# Fitting a nanobody to a mixed-charge helical face of a C_GCAxxG_C_C family protein

The target is a C_GCAxxG_C_C family protein from Desulfuromonadales, and the binder is a nanobody. The site is made of two helical stretches and a neighbouring loop, and it poses a mixed problem. One acidic side chain sits near a pair of arginines and a glutamine, while the ground between is small or greasy: glycine, alanine, serine and methionine. A binder must answer charges of both signs and still fit closely against a shallow surface. No molecule described here was made or assayed; structures and outcomes alike are computed.

Target sequence: MPESATVAEKAGMLFASGHNCTQAVFVATTGEEDPRILKMAEAFGGGIGGAKCLCGAVTGGVMALSIKDRGHLAARLVEEFKQNHRATCCAALSKSFRWNSREHRENCRRITQETAALTARLLQE

Starting nanobody sequence: DVQLQASGGGSVQAGGSLRLSCVASQNLSRFFSVGWYRQVPGSQRERVALILNSFIDYAGSVEGRFTISRDNAKNSIYLQMNNLKPEDSAVYYCRAASDRSYWGQGTQVTVSS

Computed backbone of the complex, before any changes:
């Protein structure tokens, strides 16, 4: 099994269990559950407290890279994310869905999973 | 509450085939991850095949021989196992996951030389 698929599944389960996208990506990729860090990550949900940009999944990936001494890869994470999704703001990423609908949450879950997999691959470099 | 019922195990000679089935008591669409795992006594349960959203992944030891599929209309997950080897002998468990994992009771596969 590719390690990134295992990480993506874990991120999806964390998101489905009530974590926001930032927390889900961070915990799935690092295994870190320090309550202070998770409290900081909480504010990035909904694109920084509901402002709809920046995507919290990207923020969670940047946090994971930084705490694992791979912070120099943060721009690469954002660039690859943009190649896959064409945008980094929740408003653009979710424009096809009603906000807070089931479809919107499913889209966010998939983005969270894909971002966790991408982050995990970068962590292995 | 989610119930998963696995079936289709049995005894077969090496080189043979088996098809495992797993029926869910709820609509499979509520689960973004479904898969098959296997376990021999005294070892940890290992992932054999996974469908994560639309992505499919196999353990290296079974790639090219096993095929996982799902049929949402029948609430079923399948594992087609071809060219079976003695090392494939194990109890096979189906799993469905969303906020948590749900496991089937397992079905024994025994492959003799």
């Amino acid at each position: 099994m590719p390690e990134s698929a295992t990480v993506a599944e874990k991120a999806g389960m964390l998101f489905a269990s009530g974590h926001n996208c930032t927390q889900a990506v961070f915990v799935a990729t690092t295994g870190e559950e320090d309550p202070r860090i998770l409290k900081m990550a909480e504010a990035f949900g909904g694109g920084i407290g509901g402002a709809k940009c920046l995507c919290g999944a990207v923020t969670g990936g940047v946090m994971a890279l930084s705490i694992k001494d791979r912070g120099h890869l943060a721009a690469r994470l954002v660039e690859e994310f943009k190649q896959n999704h064409r945008a980094t703001c929740c408003a653009a990423l979710s424009k096809s869905f009603r906000w807070n609908s089931r479809e919107h949450r499913e889209n966010c879950r998939r983005i969270t999973q894909e971002t966790a997999a991408l982050t995990a691959r970068l962590l292995q470099e | 509450d989610v119930q998963l019922q696995a079936s289709g195990g049995g005894s077969v000679q090496a080189g043979g085939s088996l098809r495992l089935s797993c029926v869910a008591s709820q609509n499979l669409s509520r689960f973004f991850s479904v898969g098959w795992y296997r376990q021999v006594p005294g070892s940890q349960r290992e992932r054999v095949a996974l469908i994560l959203n639309s992505f499919i992944d196999y353990a290296g030891s079974v790639e090219g021989r096993f095929t996982i599929s799902r049929d949402n209309a029948k609430n079923s997950i399948y594992l087609q196992m071809n060219n079976l080897k003695p090392e494939d002998s194990a109890v096979y468990y189906c799993r469905a996951a969303s906020d948590r994992s749900y496991w089937g009771q397992g079905t024994q596969v025994t492959v003799s030389s």

Binder residues are numbered sequentially along this chain, not by an antibody scheme. In the starting model, the binder's Arg95 and Arg47 form salt bridges with target Glu9, and its Ser33 hydrogen-bonds to the same residue. Binder Asn53 hydrogen-bonds to target Arg109 and Gln113. Binder Phe32 lies against target Gly12, Met13 and Arg109, and binder Asp99 sits against target Ala16 and Ser17.

## Trial 1: aspartate 57 to leucine, aspartate 99 to phenylalanine

Asp57, in CDR2, touches Met1 and Pro2 at the target's N-terminus. Asp99, in CDR3, rests on target Ala16 and Ser17. Both acids become hydrophobic here. The pair is predicted to be strongly deleterious, so the starting design remains the best design so far. The model finds no reliable placement for the variant. Losing two charges while adding bulk may be the cause, but the trial cannot divide the blame.

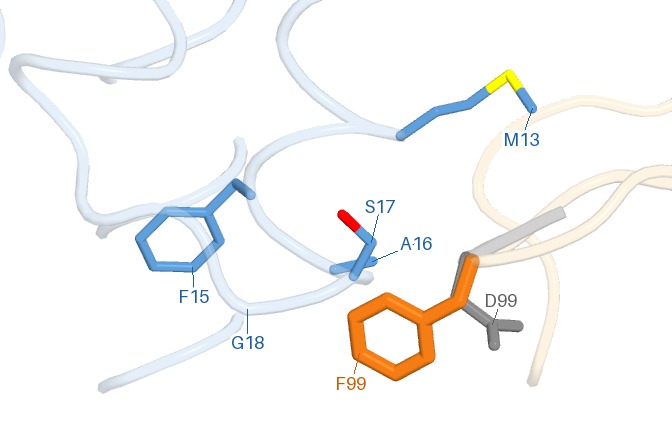
Aspartate 99 to phenylalanine, with the old side chain gray, the new one orange and target residues, including Met13, Ala16 and Ser17, blue; the variant is laid onto the earlier design's pose. Only one of the repeated predictions is pictured each time, with dashes for its possible hydrogen bonds; only those that persist from model to model count as bonds in the text.

## Trial 2: serine 98 to histidine

Ser98, in CDR3, only grazes target Met13 and Ala16. Histidine offers a larger, aromatic side chain at the same spot. This substitution comes out ahead in the prediction and is carried forward. His98 now rests firmly against target Ala16, probably because its ring covers more surface than the short serine could.

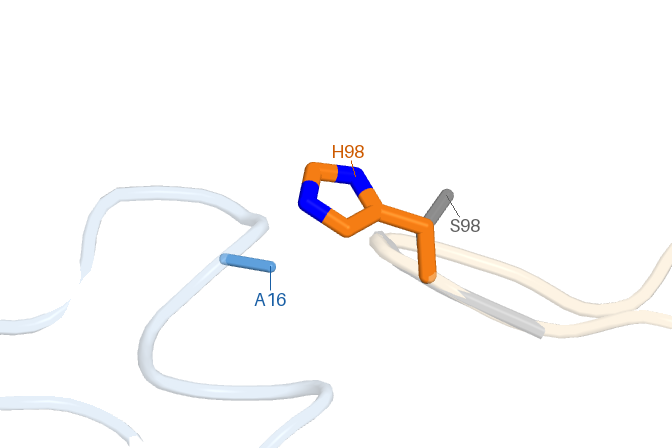
Serine 98 to histidine, beside target Ala16.

## Trial 3: tyrosine 58 to phenylalanine, arginine 95 to tyrosine

Tyr58, in CDR2, lightly touches target Met1, and Arg95, in CDR3, holds a salt bridge with target Glu9. The first substitution removes a hydroxyl; the second swaps a positive charge for a neutral aromatic ring. Predicted binding is greatly reduced, and the design with His98 stays the best. Tyr95 still hydrogen-bonds to Glu9 and lies against it, but Phe58 keeps no steady contact, and binder Arg47, Leu50 and Asp57 all lose their contacts with Met1. The missing charge opposite Glu9 is a plausible reason, though the two edits were made together.

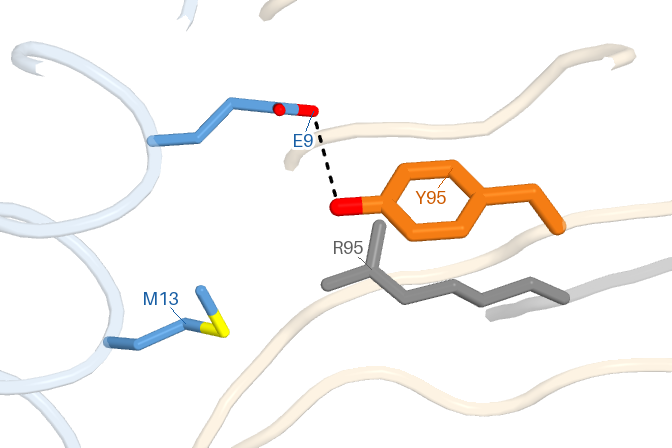
Arginine 95 to tyrosine, with target Glu9 and Met13.

## Trial 4: arginine 100 to lysine

Arg100, in CDR3, makes only slight contact with target Met13. Lysine keeps the positive charge but has a slimmer, more flexible end. The substitution is predicted to be very harmful, and Arg100 is retained. No trustworthy pose emerges for the variant. So light a contact does not explain so large a loss.

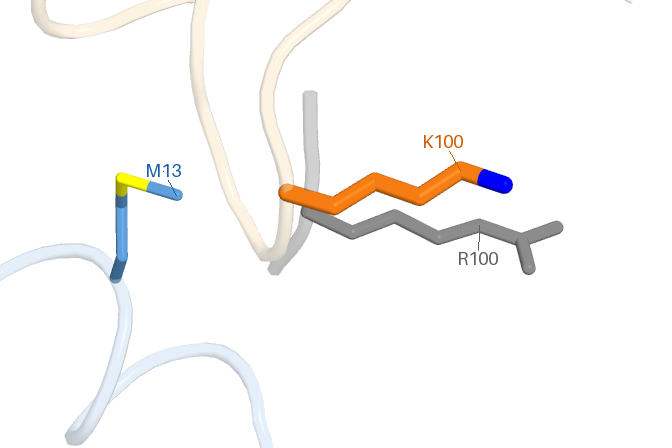
Arginine 100 to lysine, near target Met13.

## Trial 5: phenylalanine 32 to methionine

Phe32, in CDR1, lies across target Gly12, Met13, Arg109 and Gln113, a central position bridging both helices. Methionine is also hydrophobic, but flexible and without a ring. It falls far behind in the prediction, and the best design so far is unchanged. The modelled complex loses its defined arrangement. A likely reason is that a flat, rigid ring covers this mixed patch better than a flexible chain.

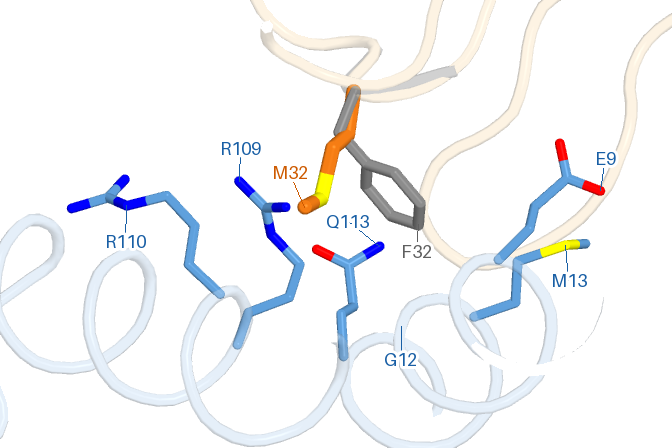
Phenylalanine 32 to methionine, laid onto the earlier design's pose, with target Gly12, Met13, Arg109 and Gln113 among the residues drawn.

## Trial 6: serine 33 to tyrosine, leucine 50 to tyrosine

Ser33, in CDR1, hydrogen-bonds to target Glu9 and sits against it. Leu50, in CDR2, touches target Met1. Both become tyrosine, adding two large rings in the same region. The combination is predicted to be severely deleterious and is not kept. Neither new side chain can be placed with confidence. Crowding near Glu9 is a reasonable inference, but either tyrosine could be responsible.

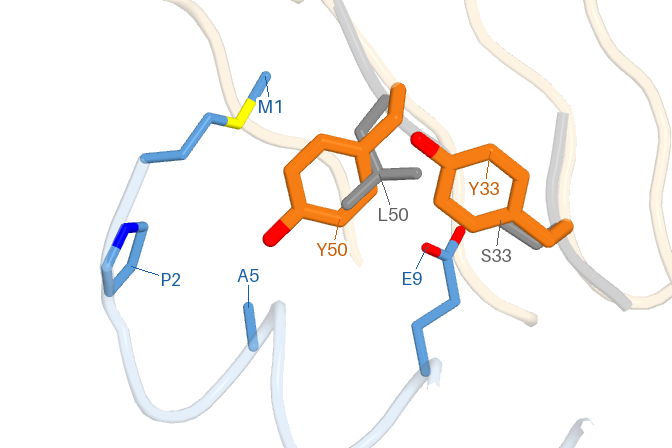
Leucine 50 to tyrosine and serine 33 to tyrosine, laid onto the earlier design's pose, with target Met1, Pro2, Ala5 and Glu9.

## Trial 7: alanine 59 to serine

Ala59, in CDR2, brushes target Met1 and does little else. Serine is nearly the same size and adds a hydroxyl. The substitution is predicted to be neutral, and the best design so far keeps its alanine. Ser59 has no lasting contact with the target. A small change at the rim of the interface would be expected to matter little.

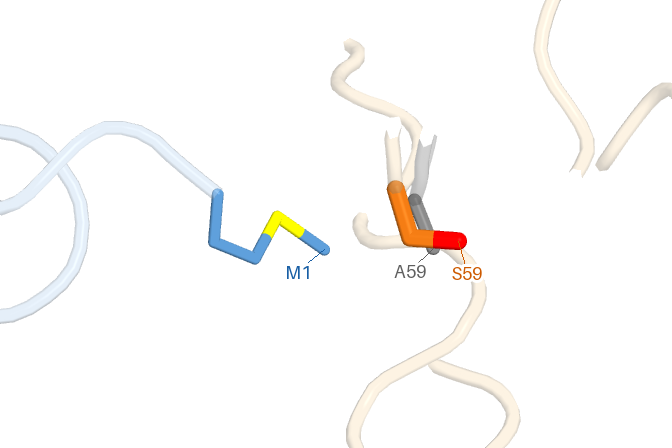
Alanine 59 to serine, near target Met1.

## Trial 8: phenylalanine 32 to leucine, aspartate 99 to tyrosine

Phe32 still covers target Gly12, Met13, Arg109 and Gln113, and Asp99 still rests on target Ala16 and Ser17. This pair removes the ring from CDR1 and puts one into CDR3 in place of a charge. Predicted binding drops sharply, and both original residues stay. The model gives no dependable pose. Leucine, like the methionine tried earlier at position 32, lacks an aromatic face, which may contribute; the share due to Tyr99 is unknown.

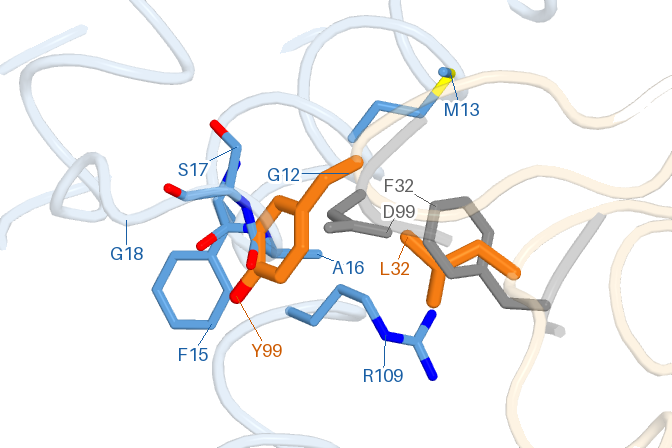
Phenylalanine 32 to leucine and aspartate 99 to tyrosine, laid onto the earlier design's pose, with target Met13, Ala16, Ser17 and Arg109 among the residues drawn.

## Trial 9: asparagine 53 to arginine

Asn53, in CDR2, hydrogen-bonds to target Arg109 and Gln113. Arginine is longer and positively charged, though still able to hydrogen-bond. It is predicted to be highly deleterious, leaving Asn53 in place. The variant has no well-defined pose. Here the likely chemistry is simple: a new positive charge is being brought up to target Arg109 and its neighbour Arg110.

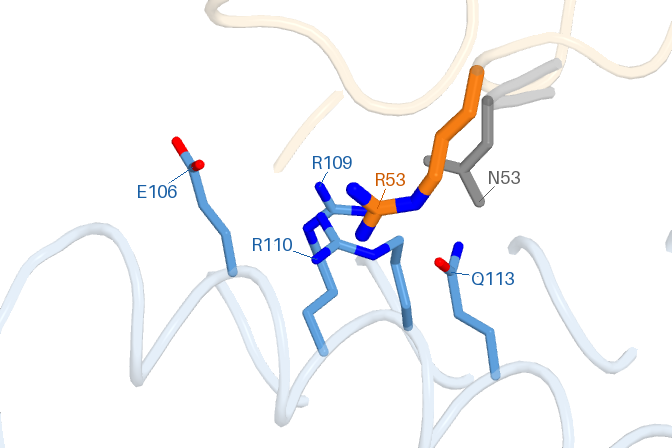
Asparagine 53 to arginine, laid onto the earlier design's pose, with target Glu106, Arg109, Arg110 and Gln113.

## Trial 10: asparagine 53 to tyrosine, tyrosine 58 to histidine

Asn53 again starts with its hydrogen bonds to target Arg109 and Gln113, and Tyr58 with its light touch on target Met1. The first substitution brings in a bulky ring without adding charge; the second exchanges one ring for a smaller one. Together they come out far behind in the prediction, and neither is adopted. No convincing placement is found. Tyrosine's size may not suit a spot filled by compact asparagine, but the change at position 58 clouds that reading.

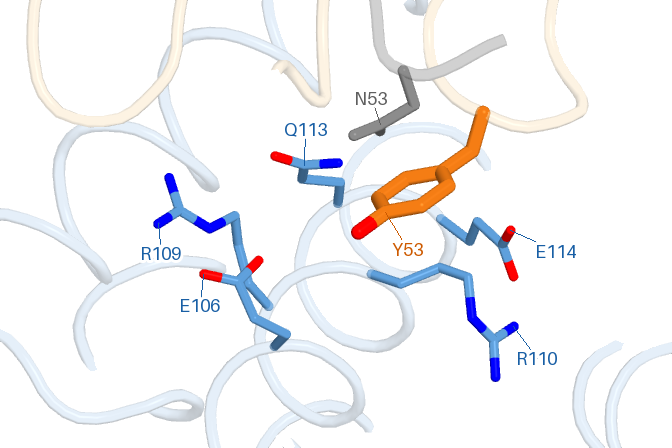
Asparagine 53 to tyrosine, with target Arg109, Arg110 and Gln113 among the residues drawn.

## Trial 11: aspartate 57 to tryptophan, tyrosine 58 to phenylalanine

Asp57 touches target Met1 and Pro2, while Tyr58 grazes Met1. Tryptophan could in principle cover more of these hydrophobic residues, and phenylalanine keeps the ring at 58 without its hydroxyl. The pair is predicted to be very harmful, so the best design so far stands. Neither residue has a reliable position in the variant model. Tryptophan's bulk is one possible cause, but the pair leaves it unproven.

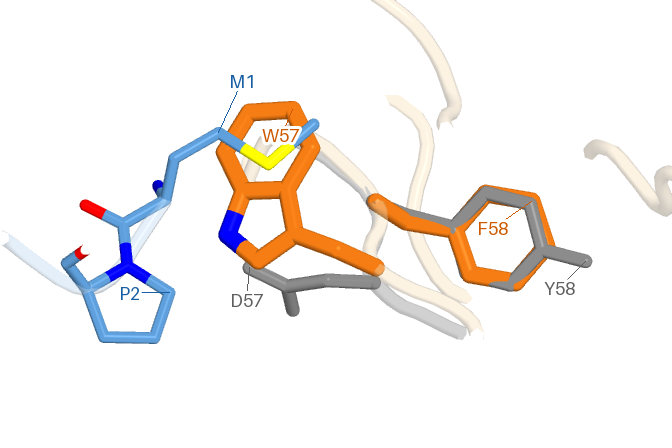
Aspartate 57 to tryptophan and tyrosine 58 to phenylalanine, laid onto the earlier design's pose, with target Met1 and Pro2.

## Trial 12: aspartate 57 to glycine, aspartate 99 to glycine

The same two acids, Asp57 against target Met1 and Pro2 and Asp99 against target Ala16 and Ser17, now lose their side chains altogether. Predicted binding is again much reduced, and both aspartates remain. The pose is no longer well determined. Glycine removes contact and charge while making the loops more flexible, any of which could hurt; the trial does not say which position matters more.

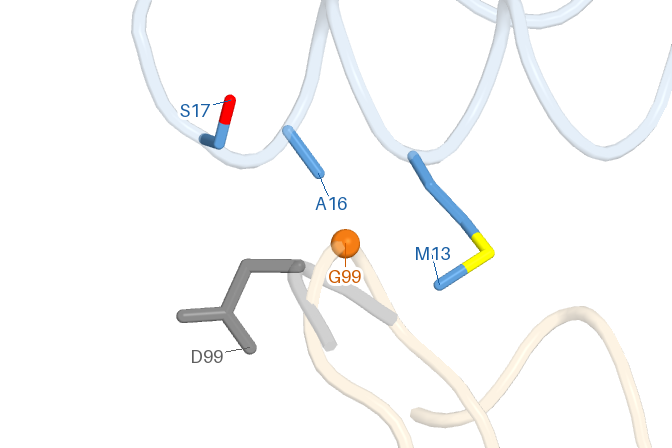
Aspartate 99 to glycine, laid onto the earlier design's pose, with target Met13, Ala16 and Ser17.

## Trial 13: leucine 50 to phenylalanine

Leu50 touches target Met1 from CDR2. Phenylalanine keeps the greasy character and adds a larger, flat ring. Even alone, this substitution is predicted to be strongly deleterious, and Leu50 stays. The model does not commit to a pose. Since hydrophobicity is preserved, the extra size is the likelier problem.

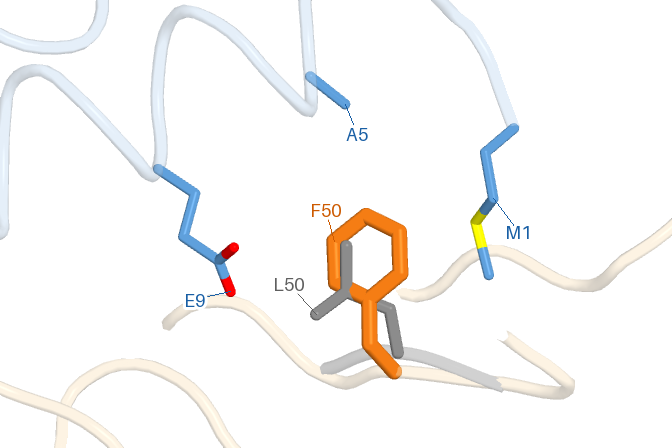
Leucine 50 to phenylalanine, laid onto the earlier design's pose, with target Met1, Ala5 and Glu9.

## Trial 14: serine 54 to glutamate, serine 101 to leucine

Ser54, in CDR2, has no steady partner on the target, and Ser101, in CDR3, only skims target Met13. One substitution adds a negative charge, the other a hydrophobic side chain. The pair is predicted to be beneficial, and both edits are carried forward alongside His98.

The whole pose shifts. Leu101 now sits firmly against Met13, whereas Glu54 barely reaches target Arg110. Binder Phe32 and Leu50 gain contact with target Glu9, and Asn53 gains contact with Arg110. In exchange, binder Arg47 gives up its contact with Met1, its hydrogen bond to Thr6 and its salt bridge with Glu9. Leucine meeting methionine is a sensible hydrophobic match, but the gain belongs to the pair.

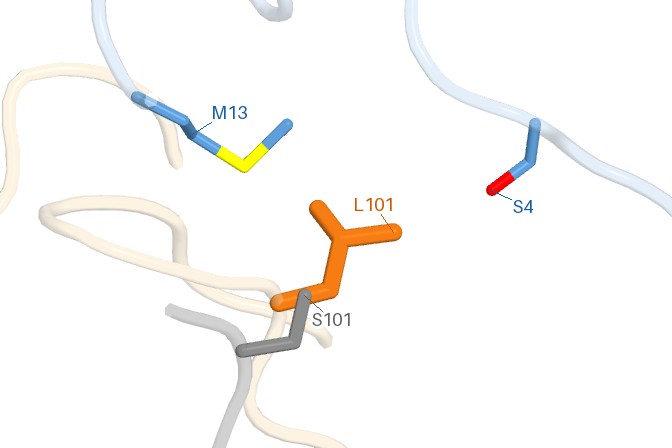
Serine 101 to leucine, with target Ser4 and Met13.

## Trial 15: aspartate 99 to leucine

Asp99 keeps its place on target Ala16 and Ser17 in the new best design. Leucine is similar in size but uncharged and hydrophobic, and this time position 99 changes alone. The result is predicted to be far worse, so aspartate is kept. Leu99 still touches Ala16 but no longer Ser17, and the pose moves. Glu54 gains a salt bridge with target Arg110, yet contacts from Phe32 to Gln113, Leu50 to Glu9 and His98 to Ala16 disappear. A polar, charged side chain probably suits the neighbourhood of Ser17 better than a greasy one.

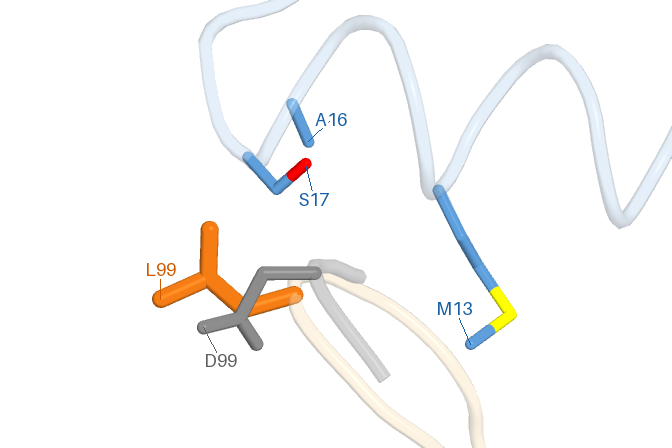
Aspartate 99 to leucine, with target Met13, Ala16 and Ser17.

## Trial 16: serine 33 to alanine, asparagine 53 to lysine

Ser33 hydrogen-bonds to target Glu9, and Asn53 hydrogen-bonds to target Arg109 and Gln113 while also lying against Arg110. Alanine removes a hydroxyl; lysine introduces a positive charge. The two together are predicted to be severely harmful, and the best design so far is untouched. No firm pose survives. Lysine facing two arginines suggests repulsion, as with the earlier arginine, but the loss of serine's hydroxyl may also count.

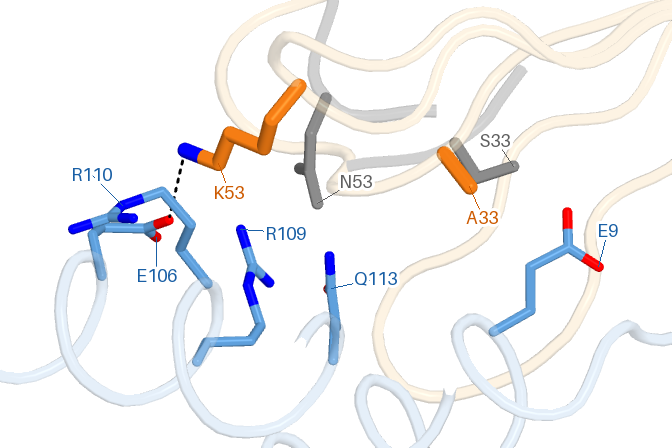
Asparagine 53 to lysine and serine 33 to alanine, with target Glu9, Arg109, Arg110 and Gln113 among the residues drawn.

## Trial 17: arginine 100 to leucine

Arg100 still makes only a faint contact with target Met13. Leucine drops the charge and might be expected to favour a methionine neighbour. Instead, predicted binding is heavily reduced, and arginine remains. The variant lacks a settled pose. As with lysine at this position, the visible contacts do not account for the size of the effect.

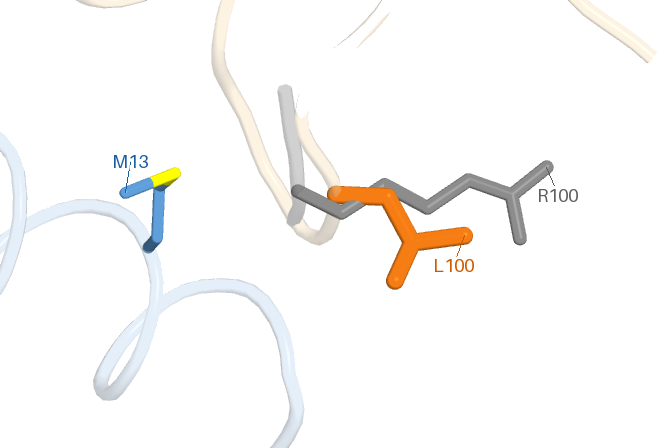
Arginine 100 to leucine, laid onto the earlier design's pose, with target Met13.

## Trial 18: arginine 95 to leucine

Arg95 holds its salt bridge with target Glu9, now without help from Arg47. Leucine is neutral and cannot form that bond. It is predicted to be strongly deleterious, and Arg95 stays. The complex has no dependable modelled arrangement. The simplest inference is that Glu9 is left without its opposite charge.

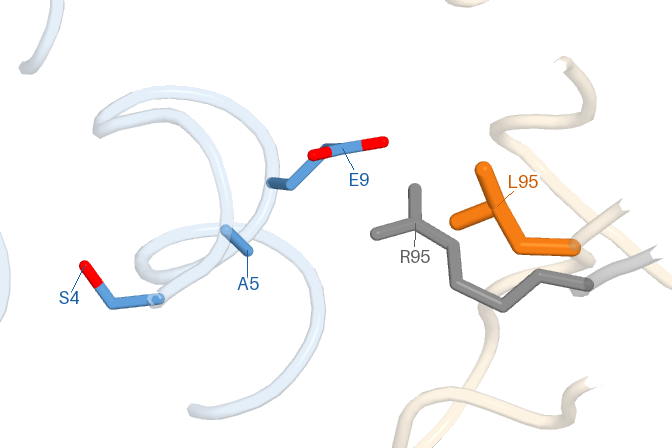
Arginine 95 to leucine, with target Ser4, Ala5 and Glu9.

## The best design overall

The best design is the one reached in trial 14. It carries serine 54 to glutamate, serine 98 to histidine and serine 101 to leucine, and its predicted binding is far better than the starting design's. Confidence in its modelled interface is only moderate.

Final nanobody sequence: DVQLQASGGGSVQAGGSLRLSCVASQNLSRFFSVGWYRQVPGSQRERVALILNEFIDYAGSVEGRFTISRDNAKNSIYLQMNNLKPEDSAVYYCRAAHDRLYWGQGTQVTVSS

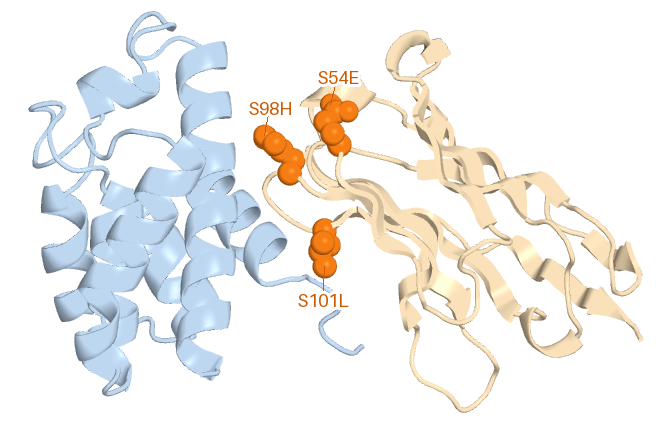
The whole final complex, with the target pale blue, the binder pale orange and the side chains that differ from the start shown as orange spheres.

## What this target wants from a binder

The predictions favor a positive charge opposite target Glu9. Arg95 fills that role: leucine alone fails there, and tyrosine fails alongside another edit despite keeping a hydrogen bond. Ser33 also serves Glu9, and its replacements, tyrosine and alanine, both fail, though only in pairs.

Near target Arg109, Arg110 and Gln113, they favor compact, neutral, hydrogen-bonding asparagine at position 53. Arginine alone is harmful there, and lysine and tyrosine fail in company. Phe32 should stay aromatic: methionine alone fails, as does leucine in a pair. Leu50 is best left as leucine, since phenylalanine alone is too much.

In CDR3, histidine at 98 suits Ala16, and leucine at 101 appears to suit Met13, although it was tested only with Glu54, whose own value is unresolved. Asp99 should keep its acid beside Ala16 and Ser17; leucine alone fails, and phenylalanine, tyrosine and glycine fail in pairs. Arg100 should also stay, for reasons the contacts do not reveal.

At the rim, position 59 tolerates serine. Changes at Asp57 and Tyr58 always came with others, so caution there is sensible but unproven. Overall, the predictions favor filling weakly used CDR3 positions while avoiding added positive charge near the arginines, extra bulk at position 50 and the loss of Arg95.